Minibinder replacements against a Mariniradius PLAT domain-containing protein

The target is a PLAT domain-containing protein from Mariniradius, possibly just one domain of it.

Target sequence: MLVLALFSCKRPANEQLQSETEVAKEDTTAFSLDSFTEFPEEVMGCSCYFGLDSAAFAQGQYEFVSDFGETAFVSINGEITKFTRVSREEVDSVTTKSRYENLDFWLSIQLIDGRALDYEVSRMTGKMTLGNKSGKEISVDLFGVCGC

Starting binder: MRRSEKERYLVEFYFYDKKNNDPRLVSERRYSFSEKEARKFRKKYGGAFRYRKSKNKFYFFKIELEV

Predicted structure:
């Protein structure tokens, strides 16, 4: 199923990426998943917050922030965008899968609890996929913490 | 007084071992808050947020305007 092939241009070097293979159609459904550095004010207490890896997380660069419950945020096209949880499954004692949605996008998260950093804080790793209704998807690894 | 203007605030979560006078930064996060929002945060979570692990060990938040 290759489709014209193109599943390779990942990780674009920097300005040469683009949809080099797709017919240069103005893909108005394209979107980016971006990092952000400021928490949404709706998330003041307990939170799960993650960056792409331990270095990004240590620098306060996040890909995902949630309030431990129904609400999560990621940055799409540079705008912090709110999602509501529609399902959560405990796969085992340390692994959960959750799905969040809003009108235009869905977000799938799988998290693994690596160990407690302290009584109120756990280190987490995982994977996140952001998709839209046209079938376009972006996936990233996650590293961070959940805690009060 | 009501400058609704938002400024960048740093919120730090500490574990404090009073017996050894050893505060340890556990995590931090940043917000864009107005002064009113920062006061609301401090009132609800603010300064000392104690869980009793023992007589000398507890947690607290610290919130300050970031340069």
């Amino acid at each position: 199923m290759l489709v014209l092939a193109l599943f390779s241009c990942k990780r674009p070097a920097n300005e040469q990426l683009q949809s080099e293979t797709e017919v240069a159609k103005e893909d108005t459904t394209a979107f980016s998943l971006d990092s952000f550095t400021e928490f949404p004010e709706e998330v003041m207490g307990c939170s799960c917050y993650f960056g792409l890896d331990s270095a990004a997380f240590a620098q306060g660069q996040y890909e995902f922030v949630s309030d431990f419950g129904e609400t999560a945020f990621v940055s799409i096209n540079g705008e912090i965008t709110k999602f509501t949880r529609v399902s959560r499954e405990e796969v085992d004692s340390v692994t959960t899968k959750s799905r969040y949605e809003n009108l235009d996008f869905w977000l799938s998260i799988q998290l693994i609890d690596g160990r407690a950093l302290d009584y109120e804080v756990s280190r987490m790793t995982g994977k996140m996929t952001l998709g839209n209704k046209s079938g376009k998807e972006i996936s990233v690894d996650l590293f961070g913490v959940c805690g009060c | 007084m009501r400058r609704s203007e938002k400024e960048r605030y740093l919120v730090e979560f500490y574990f404090y071992d009073k017996k050894n006078n050893d505060p340890r930064l556990v995590s931090e996060r940043r917000y864009s808050f107005s002064e009113k929002e920062a006061r609301k945060f401090r009132k609800k979570y603010g300064g000392a947020f104690r869980y009793r692990k023992s007589k000398n060990k507890f947690y607290f938040f610290k919130i300050e305007l970031e340069v």

Nothing here is tested in an assay: all structures and binding effects are a model's predictions.

Step 1. With the starting binder as the template, what does p.Arg29Met + p.Phe33Tyr do in its second strand?

Prediction: The variant is less likely to bind, by the model. Neither design has a reliable placement on the target, so contacts cannot explain why. The template stays.

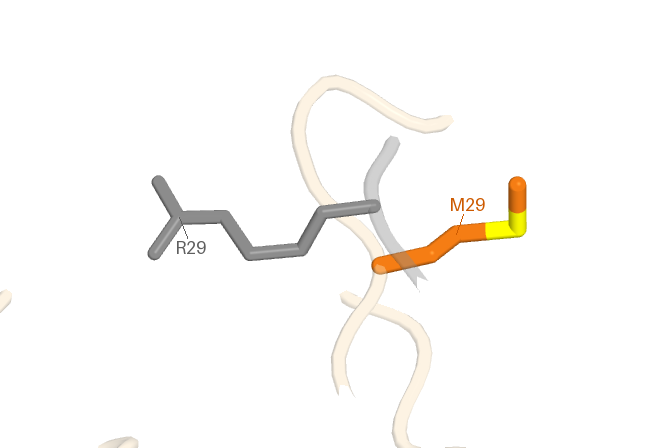
The p.Arg29Met site, with no target residue near enough to draw; close-ups show old side chains gray, new ones orange and target residues blue. The close-ups each come from a single predicted structure, whose polar contacts are dashed; the text goes by what most predictions agree on, which may be fewer bonds.

Step 2. How does p.Tyr59Arg fare in the third strand?

Prediction: Predicted affinity is lower. Trading an aromatic ring for a positive charge leaves the docking uncertain, with no contacts to interpret. The replacement is dropped.

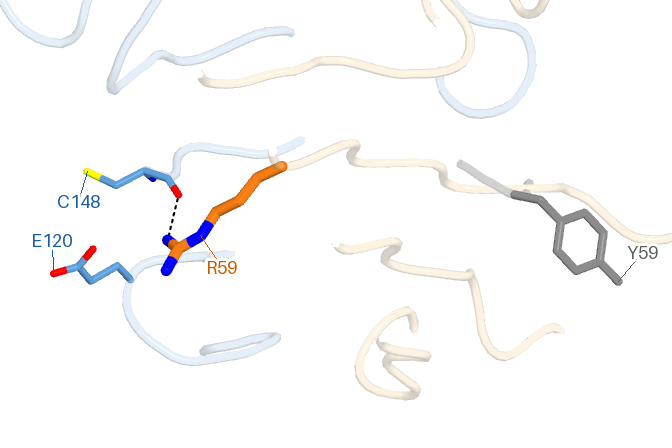
The p.Tyr59Arg site with target Glu120 and Cys148.

Step 3. What about p.Phe13Tyr in the first strand?

Prediction: It comes out behind in the prediction and is discarded. The ring gains a hydroxyl, but the binder still has no settled position, and the cause is unclear.

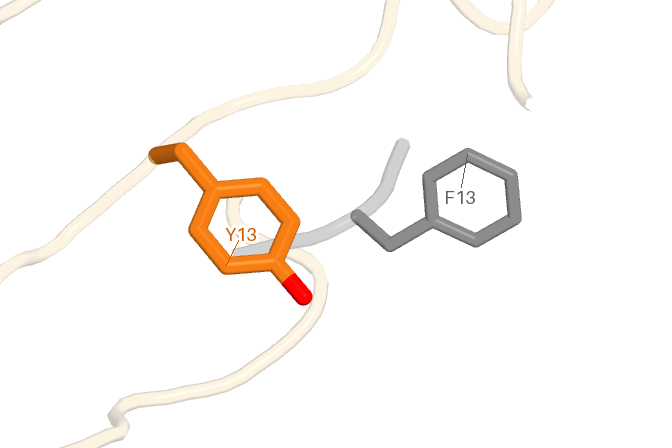
The p.Phe13Tyr site, with no target residue within drawing range.

Step 4. What follows from p.Arg24Ser + p.Ser27Val in the second strand?

Prediction: The pair is predicted to diminish binding and is not kept. A positive charge goes and a hydrophobic branch arrives, but no dependable complex shows whether either faces the target.

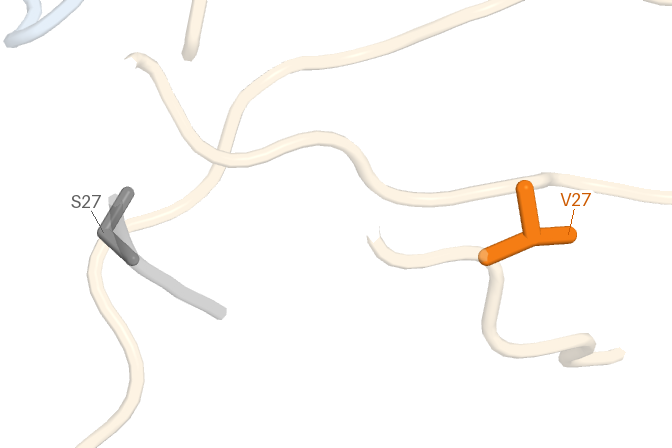
The p.Ser27Val site, with no target residue close enough to show.

Step 5. How does p.Glu37Thr affect the binder's helix?

Prediction: Predicted affinity is higher, and this becomes the template. The binder now docks credibly, with its Thr37 grazing target Glu41. So light a contact suggests that the benefit lies in removing a negative charge beside an acidic target loop.

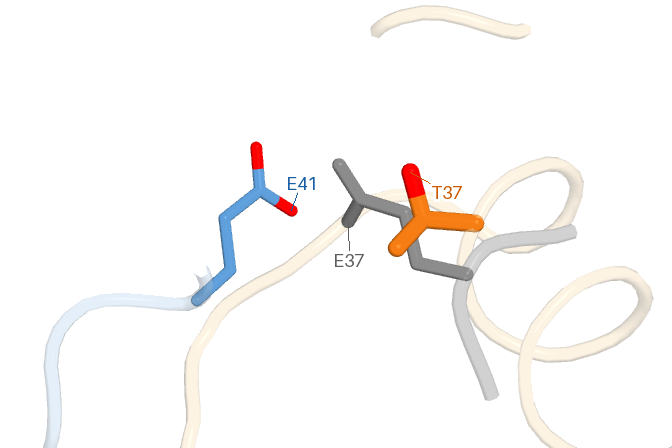
The p.Glu37Thr site beside target Glu41.

Step 6. What does p.Glu28Ser + p.Phe61Asp do in the second and third strands?

Prediction: This variant is less likely to bind, by the model, so the template stands. Binder Glu28 brushes target Tyr62, and binder Phe61 rests against target Met44 and Gly45. Neither new residue holds a contact, and binder Phe13 also leaves target Cys148. Aspartate probably suits the nonpolar patch poorly, though the replacements are not separated.

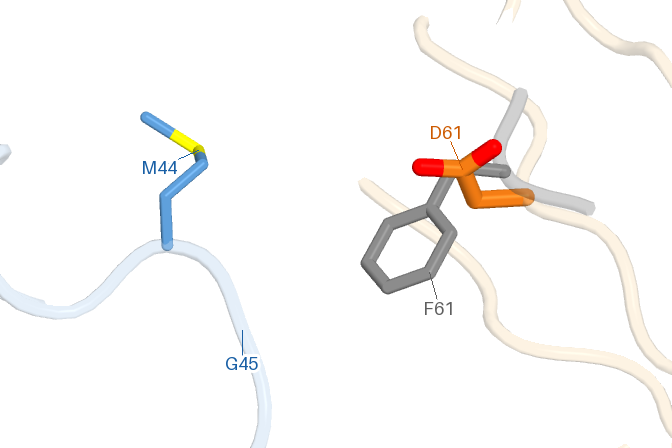
The p.Phe61Asp site with target Met44 and Gly45.

Step 7. How does p.Val11Ile + p.Arg29Ala fare in the first two strands?

Prediction: Predicted affinity is much lower, and both are dropped. In the template, Val11 sits against target Met44, while Arg29 lies on target Phe39 and hydrogen-bonds to Ser47 and the Gly45 backbone. The variant has no reliable placement. Alanine lacks arginine's reach and hydrogen-bond donors, but crowding by the larger isoleucine could also contribute.

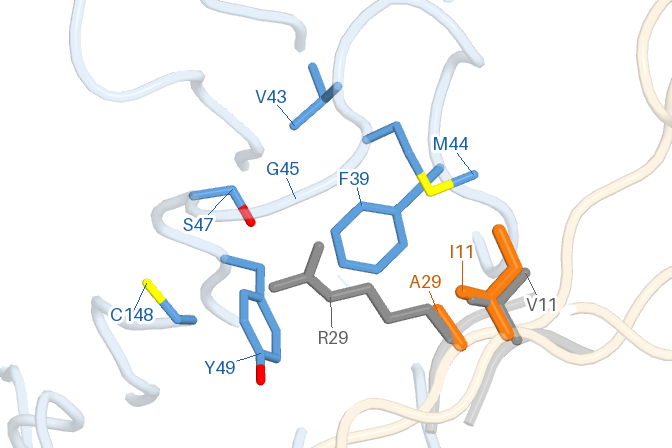
The p.Arg29Ala + p.Val11Ile sites, with target residues including Phe39, Met44, Gly45 and Ser47.

Step 8. And p.Arg24Ser + p.Tyr59Ile, in the second and third strands?

Prediction: The pair falls far behind in the prediction and is discarded. Binder Arg24 forms a salt bridge with target Asp118, and binder Tyr59 hydrogen-bonds to target Glu120 and the Tyr119 backbone. Serine has no charge and isoleucine no polar group, so either loss might explain why the docking becomes uncertain.

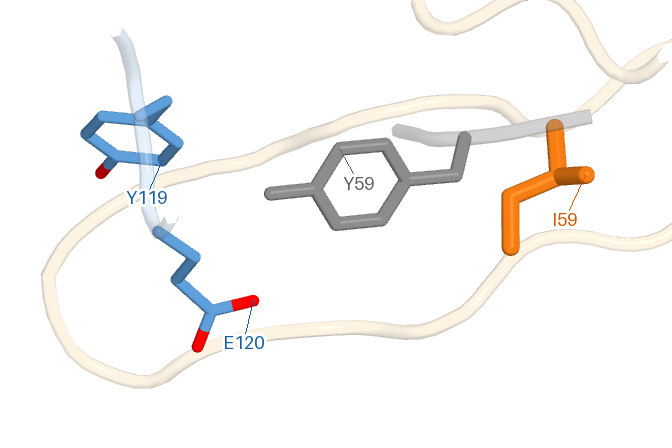
The p.Tyr59Ile site with target Tyr119 and Glu120.

Step 9. What is the effect of p.Phe13Tyr + p.Arg29Phe in the first two strands?

Prediction: Together they are predicted to diminish binding sharply, and no trustworthy complex remains. The template, which stays, has Phe13 against target Cys148. Phenylalanine at binder position 29 offers bulk but cannot make arginine's hydrogen bonds to the target. That is a plausible cause, although p.Phe13Tyr is also unfavorable alone in step 3.

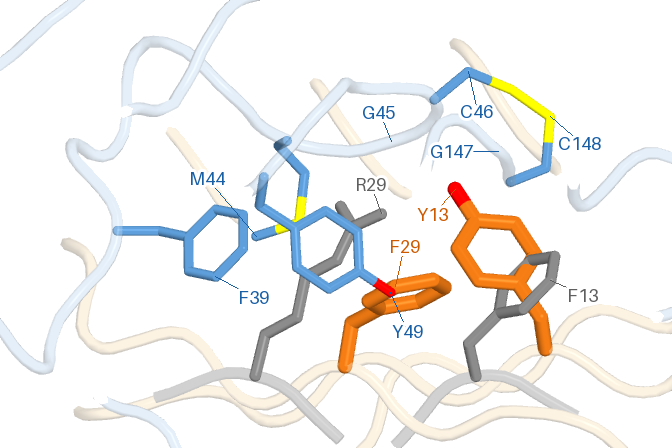
The p.Arg29Phe + p.Phe13Tyr sites, with target residues including Phe39, Gly45 and Cys148.

Step 10. What does p.Arg3Lys do in the binder's N-terminal loop?

Prediction: Predicted affinity is about the same, and the template is retained. The charge is preserved, and neither side chain keeps a hold on the target. Binder Tyr51 gains a contact with target Cys148, without evident benefit.

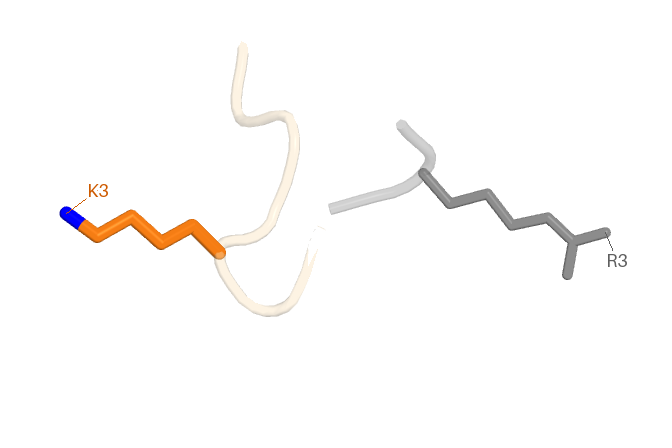
The p.Arg3Lys site, with no target residue near enough to draw.

Step 11. How does p.Tyr31Asp + p.Phe61Ile fare in the second and third strands?

Prediction: The variant is far less likely to bind, by the model, and is set aside. Binder Tyr31 nestles among target Phe39, Pro40, Glu41, Val43 and Met44 and hydrogen-bonds to the Val43 backbone. With this ring and binder Phe61 both replaced, the placement becomes unreliable. Aspartate probably fills the site poorly and repels Glu41, but isoleucine's share is unknown.

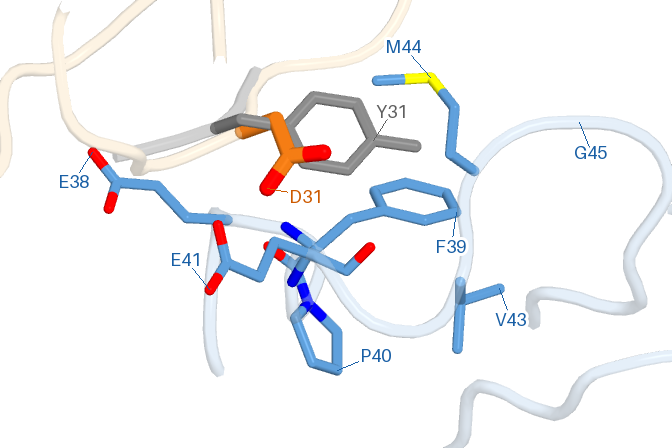
The p.Tyr31Asp site with target residues including Phe39, Pro40, Glu41, Val43 and Met44.

Step 12. What comes of p.Lys57Trp + p.Tyr59Asp in the third strand?

Prediction: Predicted affinity drops steeply, so neither is kept. Binder Lys57 lies along target Tyr119, and binder Tyr59 bonds to the same loop, whereas the variant has no clear docking position. Tryptophan may be too bulky, and aspartate would put a negative charge near target Glu120.

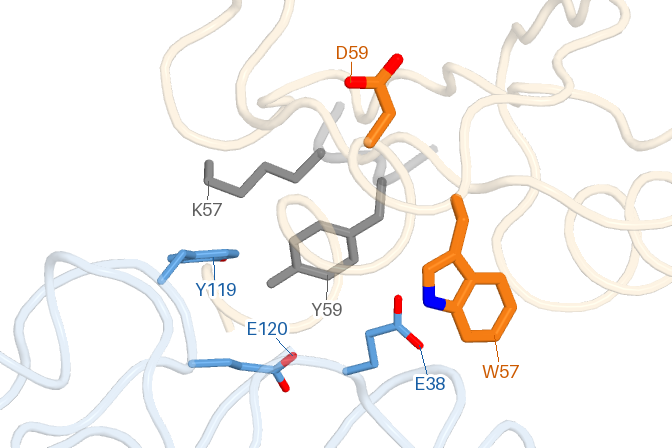
The p.Lys57Trp + p.Tyr59Asp sites with target Glu38, Tyr119 and Glu120.

Step 13. What about p.Phe13Gln + p.Tyr59Arg in the first and third strands?

Prediction: The pair is predicted to boost binding, and both enter the template. Binder Gln13 hydrogen-bonds to the backbone of target Cys148, replacing nonpolar packing. Binder Arg59 exchanges tyrosine's hydrogen bonds for a salt bridge with target Glu120. These apparently outweigh the lost contacts of binder Phe15, Arg29 and Ser32 with target Tyr119, Ser47 and Glu38, respectively. Since p.Tyr59Arg alone is unfavorable in step 2, any benefit from it may depend on Gln13 or Thr37.

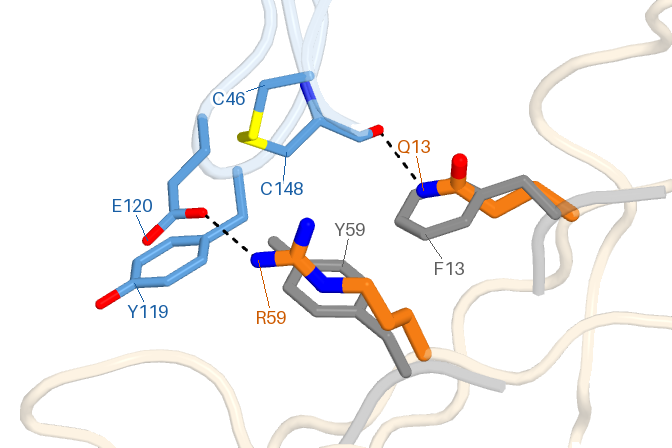
The p.Tyr59Arg + p.Phe13Gln sites with target Cys46, Tyr119, Glu120 and Cys148.

Step 14. How does p.Tyr31Ile fare in the second strand?

Prediction: It comes out far behind in the prediction, and Tyr31 stays. Isoleucine still touches target Phe39 and Glu41 but loses Pro40, Val43, Met44 and the backbone hydrogen bond. The contacts lost in step 13 return, yet do not compensate. This single replacement suggests that the site needs tyrosine's broad ring, its hydroxyl, or both.

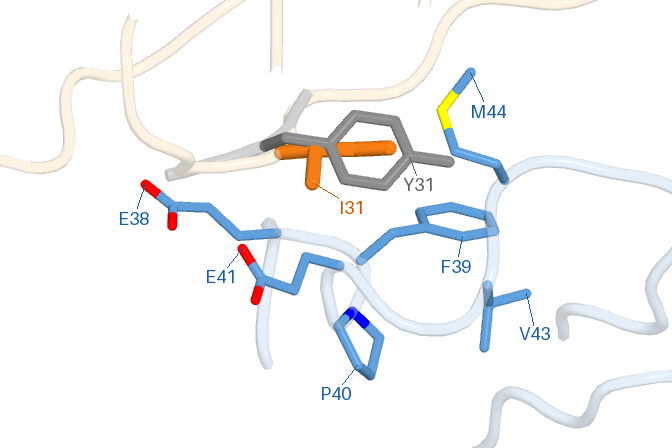
The p.Tyr31Ile site with target residues including Phe39, Pro40, Glu41, Val43 and Met44.

Step 15. What does p.Val26Ala + p.Glu28Asn do in the same strand?

Prediction: Predicted affinity is far lower, and the pair is dropped. Binder Val26 and Glu28 only skim target Asp118 and Tyr62, respectively, so their contacts do not explain why reliable docking disappears. The strand itself may suffer, as alanine and asparagine tend to form strands less readily than valine.

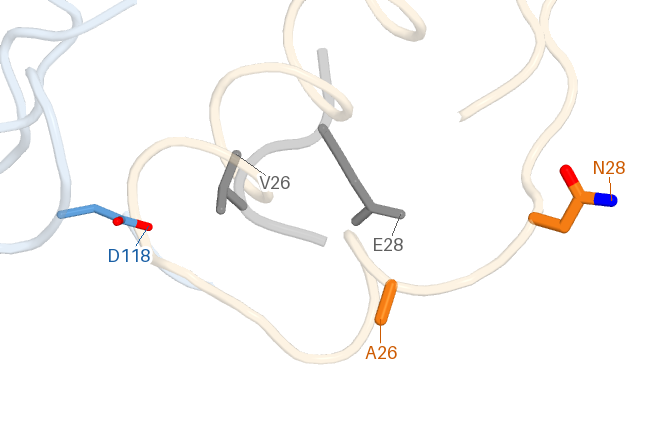
The p.Val26Ala + p.Glu28Asn sites with target Asp118.

Step 16. What follows from p.Arg8Lys + p.Pro23Glu in the first two strands?

Prediction: The variant is more likely to bind, by the model, and both replacements are kept. Binder Lys8 preserves arginine's salt bridge with target Glu38 and adds packing against it. Binder position 23 has no lasting target contact either way, though removing proline might regularize the strand. Elsewhere, binder Ser32 regains its bond to target Glu38, while binder Phe33 and Tyr45 settle against target Met44 and Gly45, respectively. Neither replacement can be credited alone.

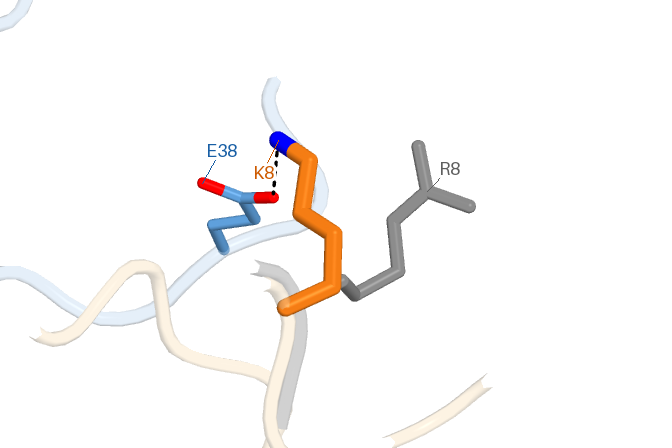
The p.Arg8Lys site with target Glu38.

The best design overall carries p.Arg8Lys + p.Phe13Gln + p.Pro23Glu + p.Glu37Thr + p.Tyr59Arg. Its predicted affinity is far higher than the starting binder's, and its interface is modelled with confidence.

Final binder: MRRSEKEKYLVEQYFYDKKNNDERLVSERRYSFSEKTARKFRKKYGGAFRYRKSKNKFRFFKIELEV

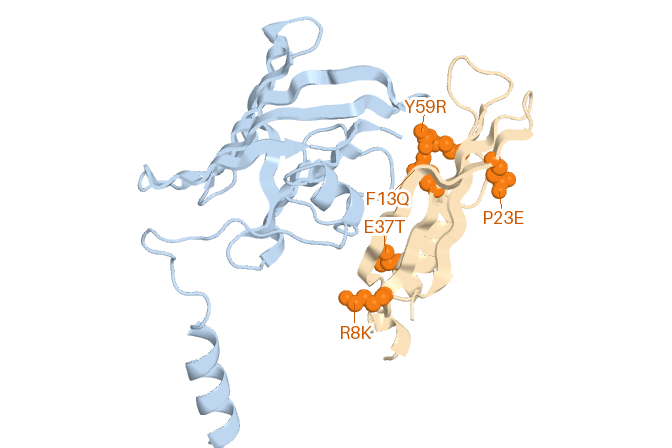
The whole final complex, target pale blue and binder pale orange, with side chains that differ from the start as orange spheres.

The predictions favor aromatic packing on the target loop from Phe39 to Gly45. Binder Tyr31 has the clearest support, while binder Phe33, Phe41 and Tyr45 cover target Met44. Binder Arg29 adds a long side chain that lies on target Phe39 and hydrogen-bonds to the loop's backbone.

Around that patch, they favor positive or neutral polar partners for the target's acids: binder Lys8 and Ser32 for Glu38, binder Lys6 and Thr37 for Glu41, and binder Arg24 for Asp118. Binder Phe15, Tyr51 and Lys57 supply rings or long chains against target Tyr119. At target Cys148, binder Gln13 bonds to the backbone, and binder Arg59 ends up packing there, without its earlier salt bridge.

The model disfavors a negative charge at binder position 37 and a smaller side chain at 31. On weaker evidence from paired replacements, it also argues against aspartate at 59 or 61, giving up Arg24 or Arg29, and altering Val26 and Glu28 together.